Interviewer: A binder has to displace water from a protein surface that mixes oily side chains with charged and polar ones. That is the problem posed by this target, a response regulator from Calditrichota, and our starting point is a helical minibinder of 85 residues.

Target: MKNQSIREKLVLIVEDDFDLLWMIQKLLTLSGFQCLTAVTAAQGVEAFSRHFEEIGAVVLDLSLPDQSGELLAKEFLELSPQLPIIVTTGFEDREQRRTLEEMGIFAYLIKPFDLTQLVDTLKSTYSSTAP

Starting binder: QEESLRGMSVETLIRMVEDYVEEAVDAGDPVARDIGELYGFAYRYVKKKMREARSRREKRRLRRFFQPLLIFLLEIILERRRERQ

Backbone model:
Amino acid sequence: MKNQSIREKLVLIVEDDFDLLWMIQKLLTLSGFQCLTAVTAAQGVEAFSRHFEEIGAVVLDLSLPDQSGELLAKEFLELSPQLPIIVTTGFEDREQRRTLEEMGIFAYLIKPFDLTQLVDTLKSTYSSTAP
Amino acid sequence: QEESLRGMSVETLIRMVEDYVEEAVDAGDPVARDIGELYGFAYRYVKKKMREARSRREKRRLRRFFQPLLIFLLEIILERRRERQ
């Protein structure tokens, strides 16, 4: 299946590693997604606010230069409780992970993660609403 | 049977991606350039991180990062090649 439906999700990617961000964006675009990118929490908040009703999923790094990604995830889920948020991190903190999972994040990925796992995870946010 | 891609070494997958991207570019496939760019960027990214890695465990994690991406790109290339034929 080469093409998604015309209701493809707009994915907000918040990641401060420019190289990783570029690879994620390119991979998701090849997989049929549309992307917004942010390299800081502030940019992520701005993009989210501006595109609130269009964003269908968020890929969110916990280690951002200006703010904890955990706080950003909380903020986004307060505004949109059903929003699929996929969190990425350089190392697993079990207490932080439990807190995020209790908030309702969709998935928790540990870097370096399989980028194709990210694609599969995003695709599963579609199937969780149907048949 | 394409389960054999998962059994291939990273080095073999690299050669296959490079060969098939070149073939797709020569055939005028419009996505070949994008696939080649992602591959080349990812290769340089992994090479840089390998140089920075301090243990065999870190190096193994980088190979586990790169291998699925190579397979993913190959699956796209091979599917598109079939469609041209």
């Amino acid at each position: 299946m080469k093409n998604q439906s015309i209701r493809e999700k707009l994915v907000l990617i918040v990641e401060d590693d420019f190289d990783l961000l570029w690879m994620i964006q390119k991979l998701l675009t090849l997989s049929g997604f549309q992307c917004l990118t942010a390299v800081t929490a502030a940019q992520g908040v701005e993009a989210f606010s501006r595109h609130f009703e269009e964003i269908g999923a968020v890929v969110l790094d916990l280690s951002l230069p200006d703010q904890s990604g955990e706080l950003l995830a909380k903020e986004f889920l307060e505004l949109s409780p059903q929003l699929p948020i996929i969190v990425t991190t350089g190392f697993e903190d079990r207490e932080q992970r439990r807190t995020l999972e209790e908030m309702g994040i969709f998935a928790y990925l540990i870097k370096p993660f399989d980028l194709t796992q990210l694609v599969d995870t995003l695709k599963s946010t579609y199937s969780s609403t149907a048949p | 049977q394409e389960e054999s891609l998962r059994g291939m070494s990273v080095e073999t997958l690299i050669r296959m991606v490079e060969d098939y991207v070149e073939e797709a570019v020569d055939a005028g496939d419009p996505v070949a350039r994008d696939i080649g760019e992602l591959y080349g960027f990812a290769y340089r990214y992994v090479k840089k991180k390998m140089r920075e890695a301090r243990s065999r465990r870190e190096k193994r994690r980088l190979r586990r990062f790169f291998q699925p991406l190579l397979i993913f790109l190959l699956e796209i290339i091979l599917e598109r090649r079939r469609e041209r034929q």

Designer: The structures and binding effects here are computed estimates that only experiments could confirm. Each trial makes a swap in the template, meaning the best design so far, and is compared with it.

Interviewer: Binder Leu38, in helix 3, rests against the target's Met23, Lys26 and Leu27. Is binding worse or better with L38V?

Designer: Worse, in the prediction. Valine keeps Lys26 and Leu27 and meets target Trp22, but loses Met23. The shorter side chain probably fills this space less well.

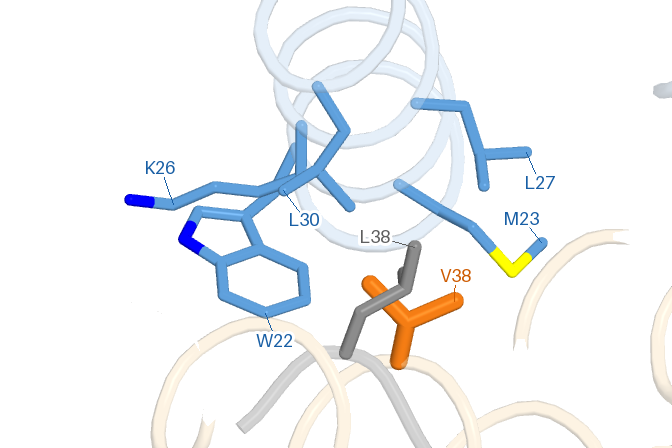
L38V near target Trp22, Met23, Lys26, Leu27 and Leu30, with the old side chain gray, the new one orange and target residues blue. In every panel, a dashed line is a polar contact in that particular model; the text counts only contacts that most of the models share.

Interviewer: L38E puts an acid at that same spot beside target Lys26. Is this variant a poorer binder than the template?

Designer: Yes, it is predicted to be far poorer, and no reliable bound arrangement emerges. Burying a charge against the target's Met23 and Leu27 likely costs more than pairing with the lysine could repay.

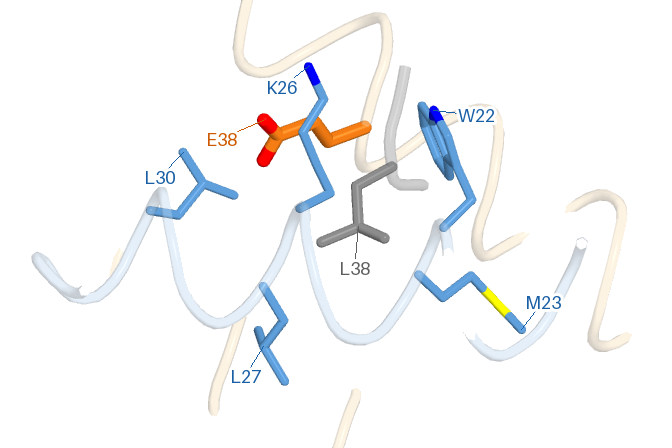
L38E laid onto the template's pose, near target Met23, Lys26 and Leu27.

Interviewer: Binder Tyr45, also in helix 3, lies against target Asp19 and Met23. Could Y45K cost the binder some grip?

Designer: Yes, the predicted grip loosens greatly. Lysine forms a salt bridge with target Asp19 but leaves Met23. Elsewhere, binder Asp34 gains target Leu30, while binder Leu38 loses Lys26 and Phe65 loses Leu115. An ion pair seems a poor substitute for the ring's broad surface.

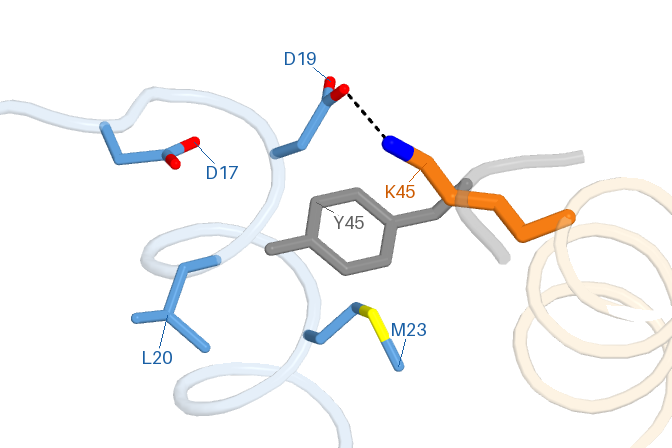
Y45K near target Asp17, Asp19, Leu20 and Met23.

Interviewer: In helix 4, binder Phe72 touches target Leu27 and Thr116. Weaker or stronger with F72L?

Designer: Weaker, by the calculation. Leucine keeps both partners, and binder Leu69 settles against Leu27, so the contacts alone don't explain it. Perhaps a flat ring covers this surface better.

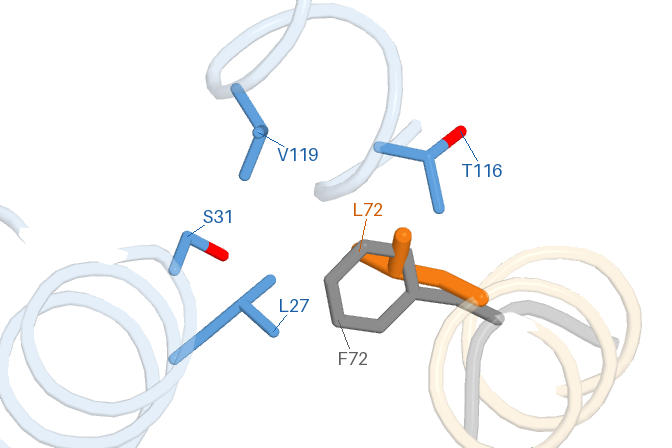
F72L near target Leu27, Ser31, Thr116 and Val119.

Interviewer: Binder Leu69, in the same helix, only grazes target Leu27 and Thr116. Would L69G tighten or loosen the grip?

Designer: Loosen it sharply, the prediction says, leaving no dependable pose. Glycine removes the side chain and destabilizes helices, so this leucine may support the binding face more than its light contact suggests.

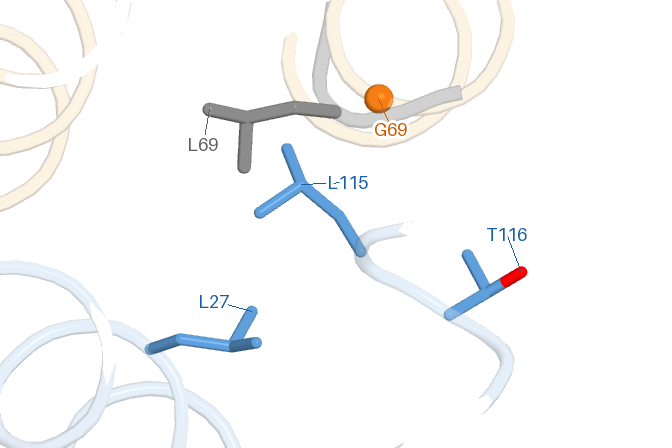
L69G near target Leu27, Leu115 and Thr116.

Interviewer: Back to binder Leu38, among target Met23, Lys26 and Leu27. Is binding worse or better with L38R?

Designer: Far worse as modelled, with no convincing complex. Arginine brings a bulky positive group into an oily patch beside a lysine, which probably makes it hard to bury.

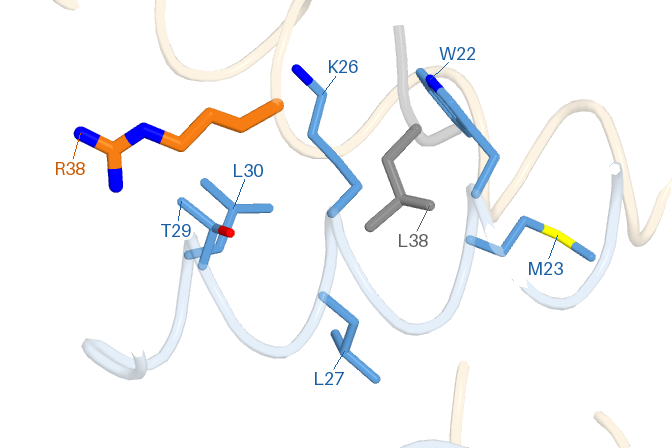
L38R laid onto the template's pose, near target Met23, Lys26, Leu27 and Leu30.

Interviewer: F72Y adds a hydroxyl to the binder ring that meets target Leu27 and Thr116. Is it a poorer binder than the template?

Designer: No, it is predicted to be better, and it becomes the template. Tyrosine keeps both contacts and adds a hydrogen bond to target Ser31. Binder Leu69 also settles against Leu27, but that happens with F72L too, so the hydrogen bond is the likelier cause.

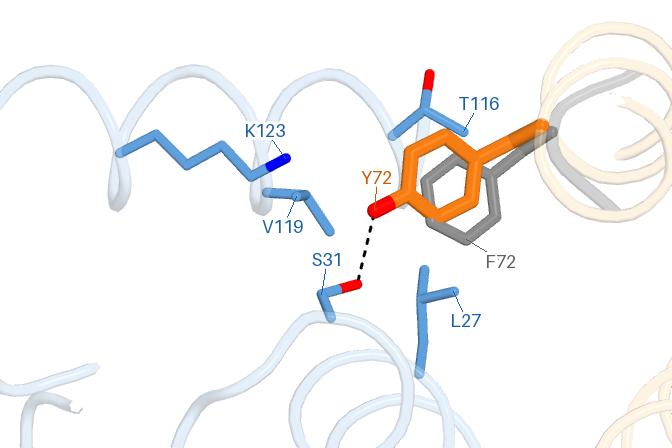
F72Y near target Leu27, Ser31, Thr116, Val119 and Lys123.

Interviewer: With binder Leu69 now against target Leu27, could L69E cost some grip?

Designer: Yes, the computed grip falls steeply, and the binder finds no trustworthy placement. Glutamate suits helices much better than glycine does, so the two results together suggest that this position needs nonpolar bulk.

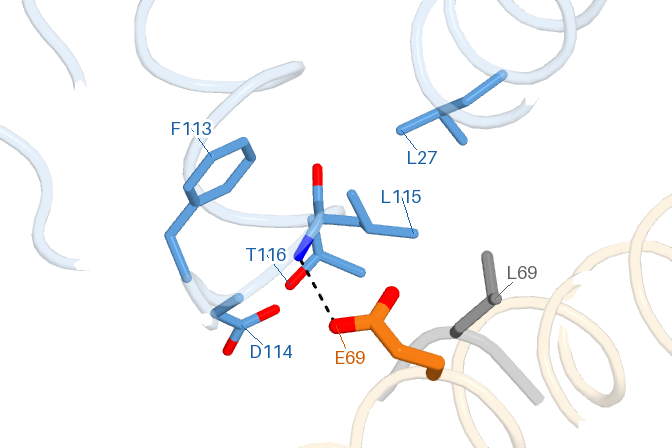
L69E near target Leu27, Asp114, Leu115 and Thr116.

Interviewer: The binder has its own Asp19, in helix 2, with no lasting target contact. Weaker or stronger with D19E?

Designer: Neither, as predicted. Glutamate keeps the charge and also stays clear of the target, so the template keeps aspartate.

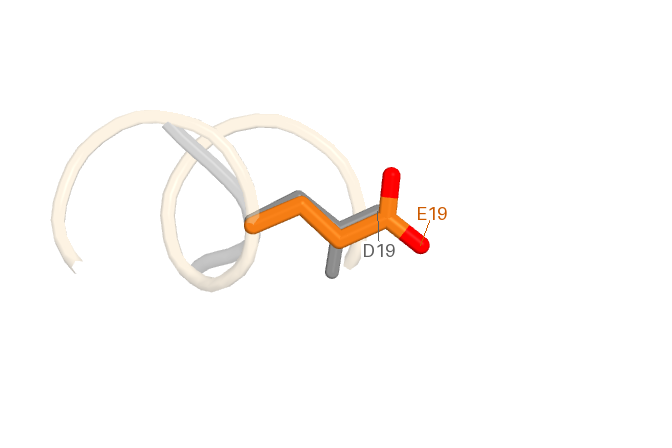
D19E in the binder, with no target residue close enough to draw.

Interviewer: Binder Ala42, in helix 3, just brushes target Met23. Would A42S tighten or loosen the grip?

Designer: Likely neither, by the prediction. Serine brushes Met23 just as lightly, and its small hydroxyl seems tolerated without adding anything. Alanine stays.

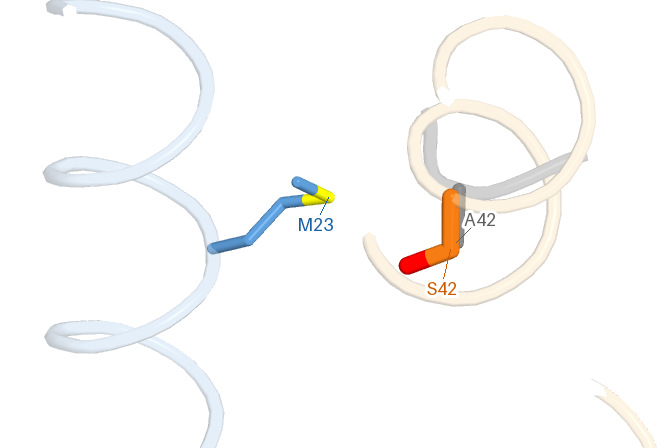
A42S beside target Met23.

Interviewer: Binder Tyr72 touches target Leu27 and Thr116 and hydrogen-bonds to Ser31. Is binding worse or better with Y72I?

Designer: The prediction is worse. Isoleucine keeps Leu27 and Thr116, and both it and binder Leu69 reach target Leu115, but the bond to Ser31 disappears. Those added contacts apparently cannot replace the ring and its hydroxyl.

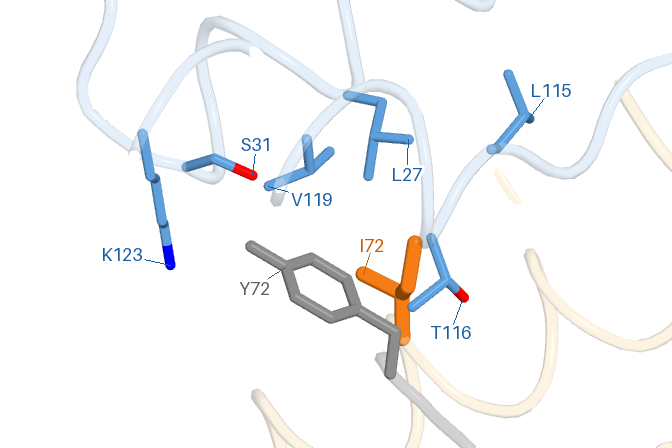
Y72I near target Leu27, Ser31, Leu115 and Thr116.

Interviewer: Binder Phe65, in helix 4, nestles against target Met23, Pro112 and Leu115. Is F65W a poorer binder than the template?

Designer: No, it is predicted to be about equivalent, so phenylalanine stays. Tryptophan keeps those partners and adds a hydrogen bond to the backbone of target Phe113. That bond may only repay the cost of removing water from the groups involved.

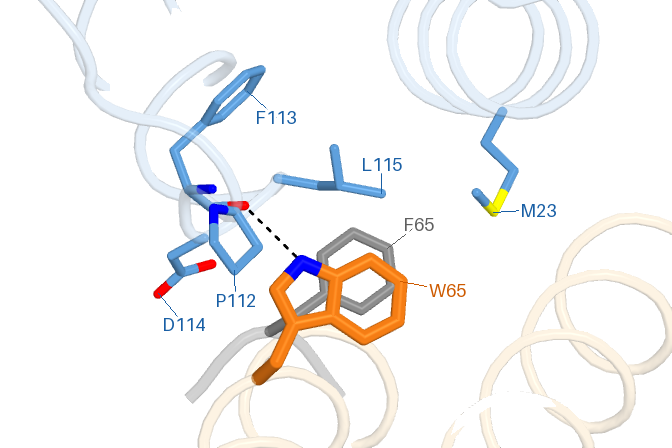
F65W near target Met23, Pro112, Phe113 and Leu115.

Interviewer: Y45F removes the hydroxyl from the binder ring lying on target Asp19 and Met23. Could that cost some grip?

Designer: No, the modelled grip stays about as before, and the template keeps tyrosine. Phenylalanine touches the same residues. Set beside Y45K, this suggests that the ring does the work.

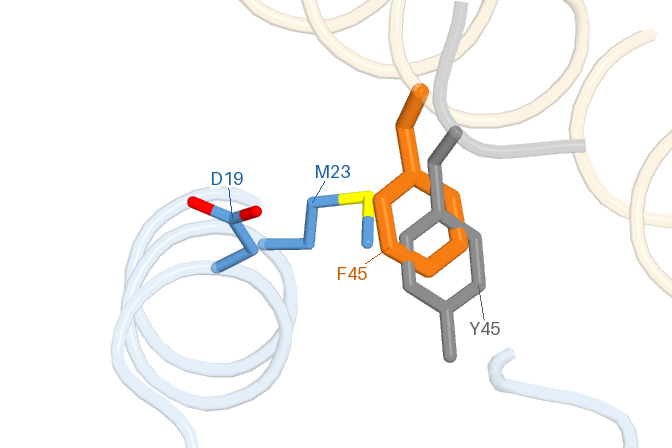
Y45F near target Asp19 and Met23.

Interviewer: Binder Ile76, farther along helix 4, has no regular contact with the target. Weaker or stronger with I76M?

Designer: Stronger in the prediction, so Met76 joins Tyr72 in the template. Methionine reaches target Leu30. Its longer, flexible side chain probably extends the nonpolar interface across a gap that isoleucine cannot span.

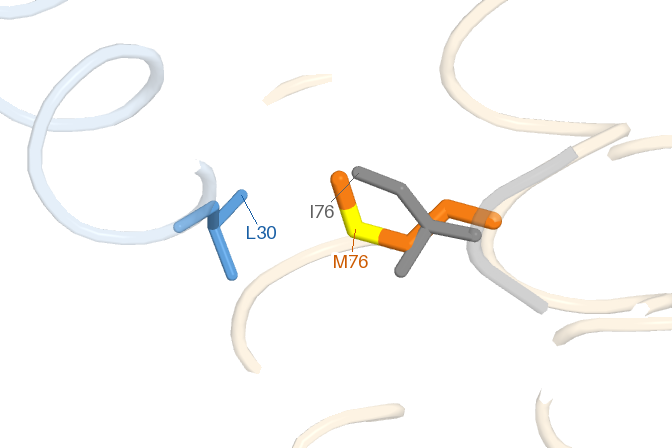
I76M beside target Leu30.

Interviewer: Binder Leu38 now touches target Leu30 as well as Met23, Lys26 and Leu27. Would L38K tighten or loosen the grip?

Designer: Loosen it greatly, as computed, and no credible pose remains. Glutamate, arginine and lysine all fare similarly here, which points to the cost of burying a charge of either sign.

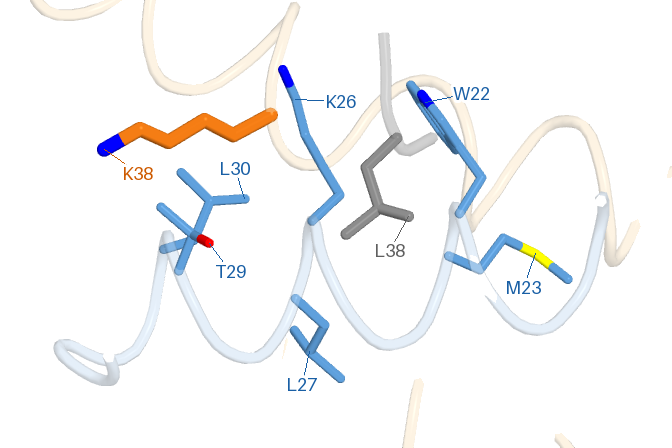
L38K laid onto the template's pose, near target Met23, Lys26, Leu27 and Leu30.

Interviewer: Binder Val10, in helix 2, makes no sustained target contact. Is binding worse or better with V10I?

Designer: Neither; predicted binding is essentially unchanged. Isoleucine's extra carbon finds no partner on the target, and valine stays.

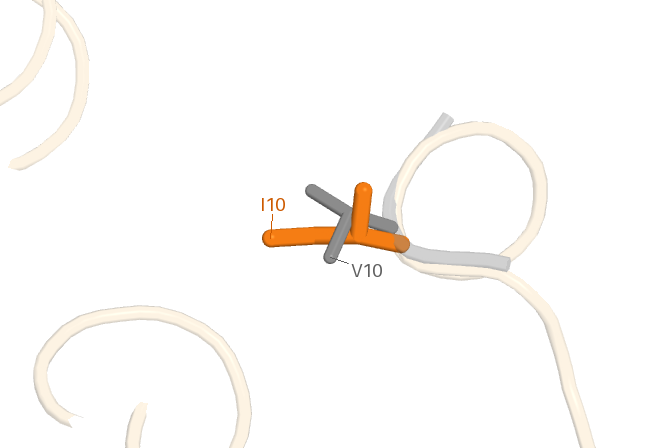
V10I in the binder, with no target residue near enough to show.

Interviewer: E58R reverses a charge in binder helix 4, where the glutamate has no stable target contact. Is it a poorer binder than the template?

Designer: No, the prediction makes it roughly equivalent, and the swap is not kept. Arginine forms no lasting contact either, so the charge here probably matters little to the target.

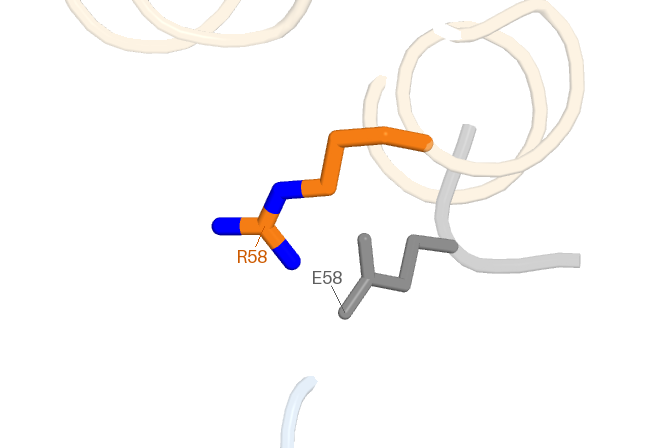
E58R in the binder, with no target residue within drawing range.

Interviewer: Binder Gly7, in helix 1, also lacks a steady partner on the target. Could G7K cost some grip?

Designer: No, the expected grip stays much the same, and glycine remains. Lysine doesn't engage the target, so it presumably avoids the burial cost it faces at position 38.

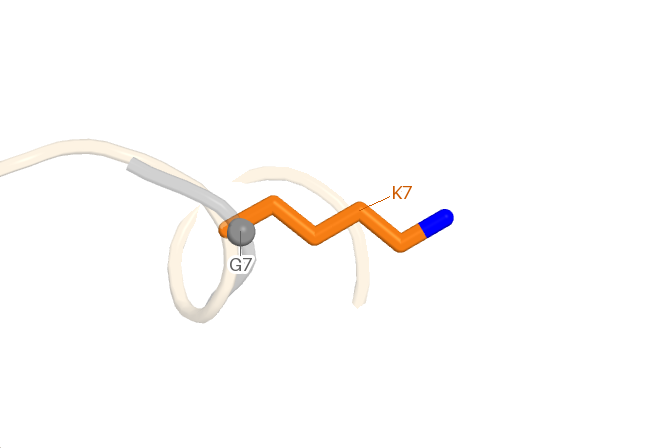
G7K in the binder, with no target residue close enough to appear.

Interviewer: Which design comes out best overall?

Designer: The one carrying F72Y/I76M. It is predicted to bind far better than the start, with a confidently modelled interface.

Final binder: QEESLRGMSVETLIRMVEDYVEEAVDAGDPVARDIGELYGFAYRYVKKKMREARSRREKRRLRRFFQPLLIYLLEMILERRRERQ

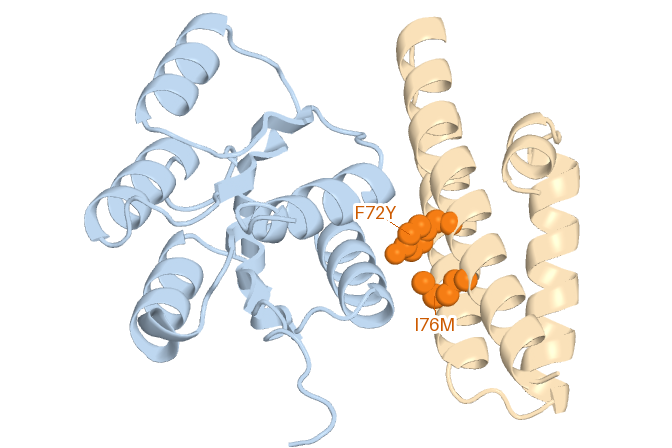
The final complex, with the target pale blue, the binder pale orange and the side chains changed by F72Y/I76M as orange spheres.

Interviewer: So what does this target want from a binder?

Designer: The predictions favor nonpolar cover for the target's Met23, Leu27, Leu30 and Leu115, supplied by binder helices 3 and 4. They favor leucine at binder positions 38 and 69, and an aromatic ring at 45 and 65, where either ring tried serves about equally. Position 72 does best with tyrosine, which touches target Leu27 and Thr116 while bonding to Ser31, and position 76 with methionine, which reaches Leu30.

The modelled interface also has binder Ile35 against target Leu30, binder Phe41 against target Asp19, Trp22 and Met23, and binder Asp34 and Glu37 forming salt bridges with target Lys26, though no swap tests these.

The predictions argue against charges at binder positions 38, 45 and 69, even where a salt bridge can form. They also disfavor shrinking the side chain at 38 or 69, or giving up the ring at 72. The swaps tried away from the interface make little predicted difference.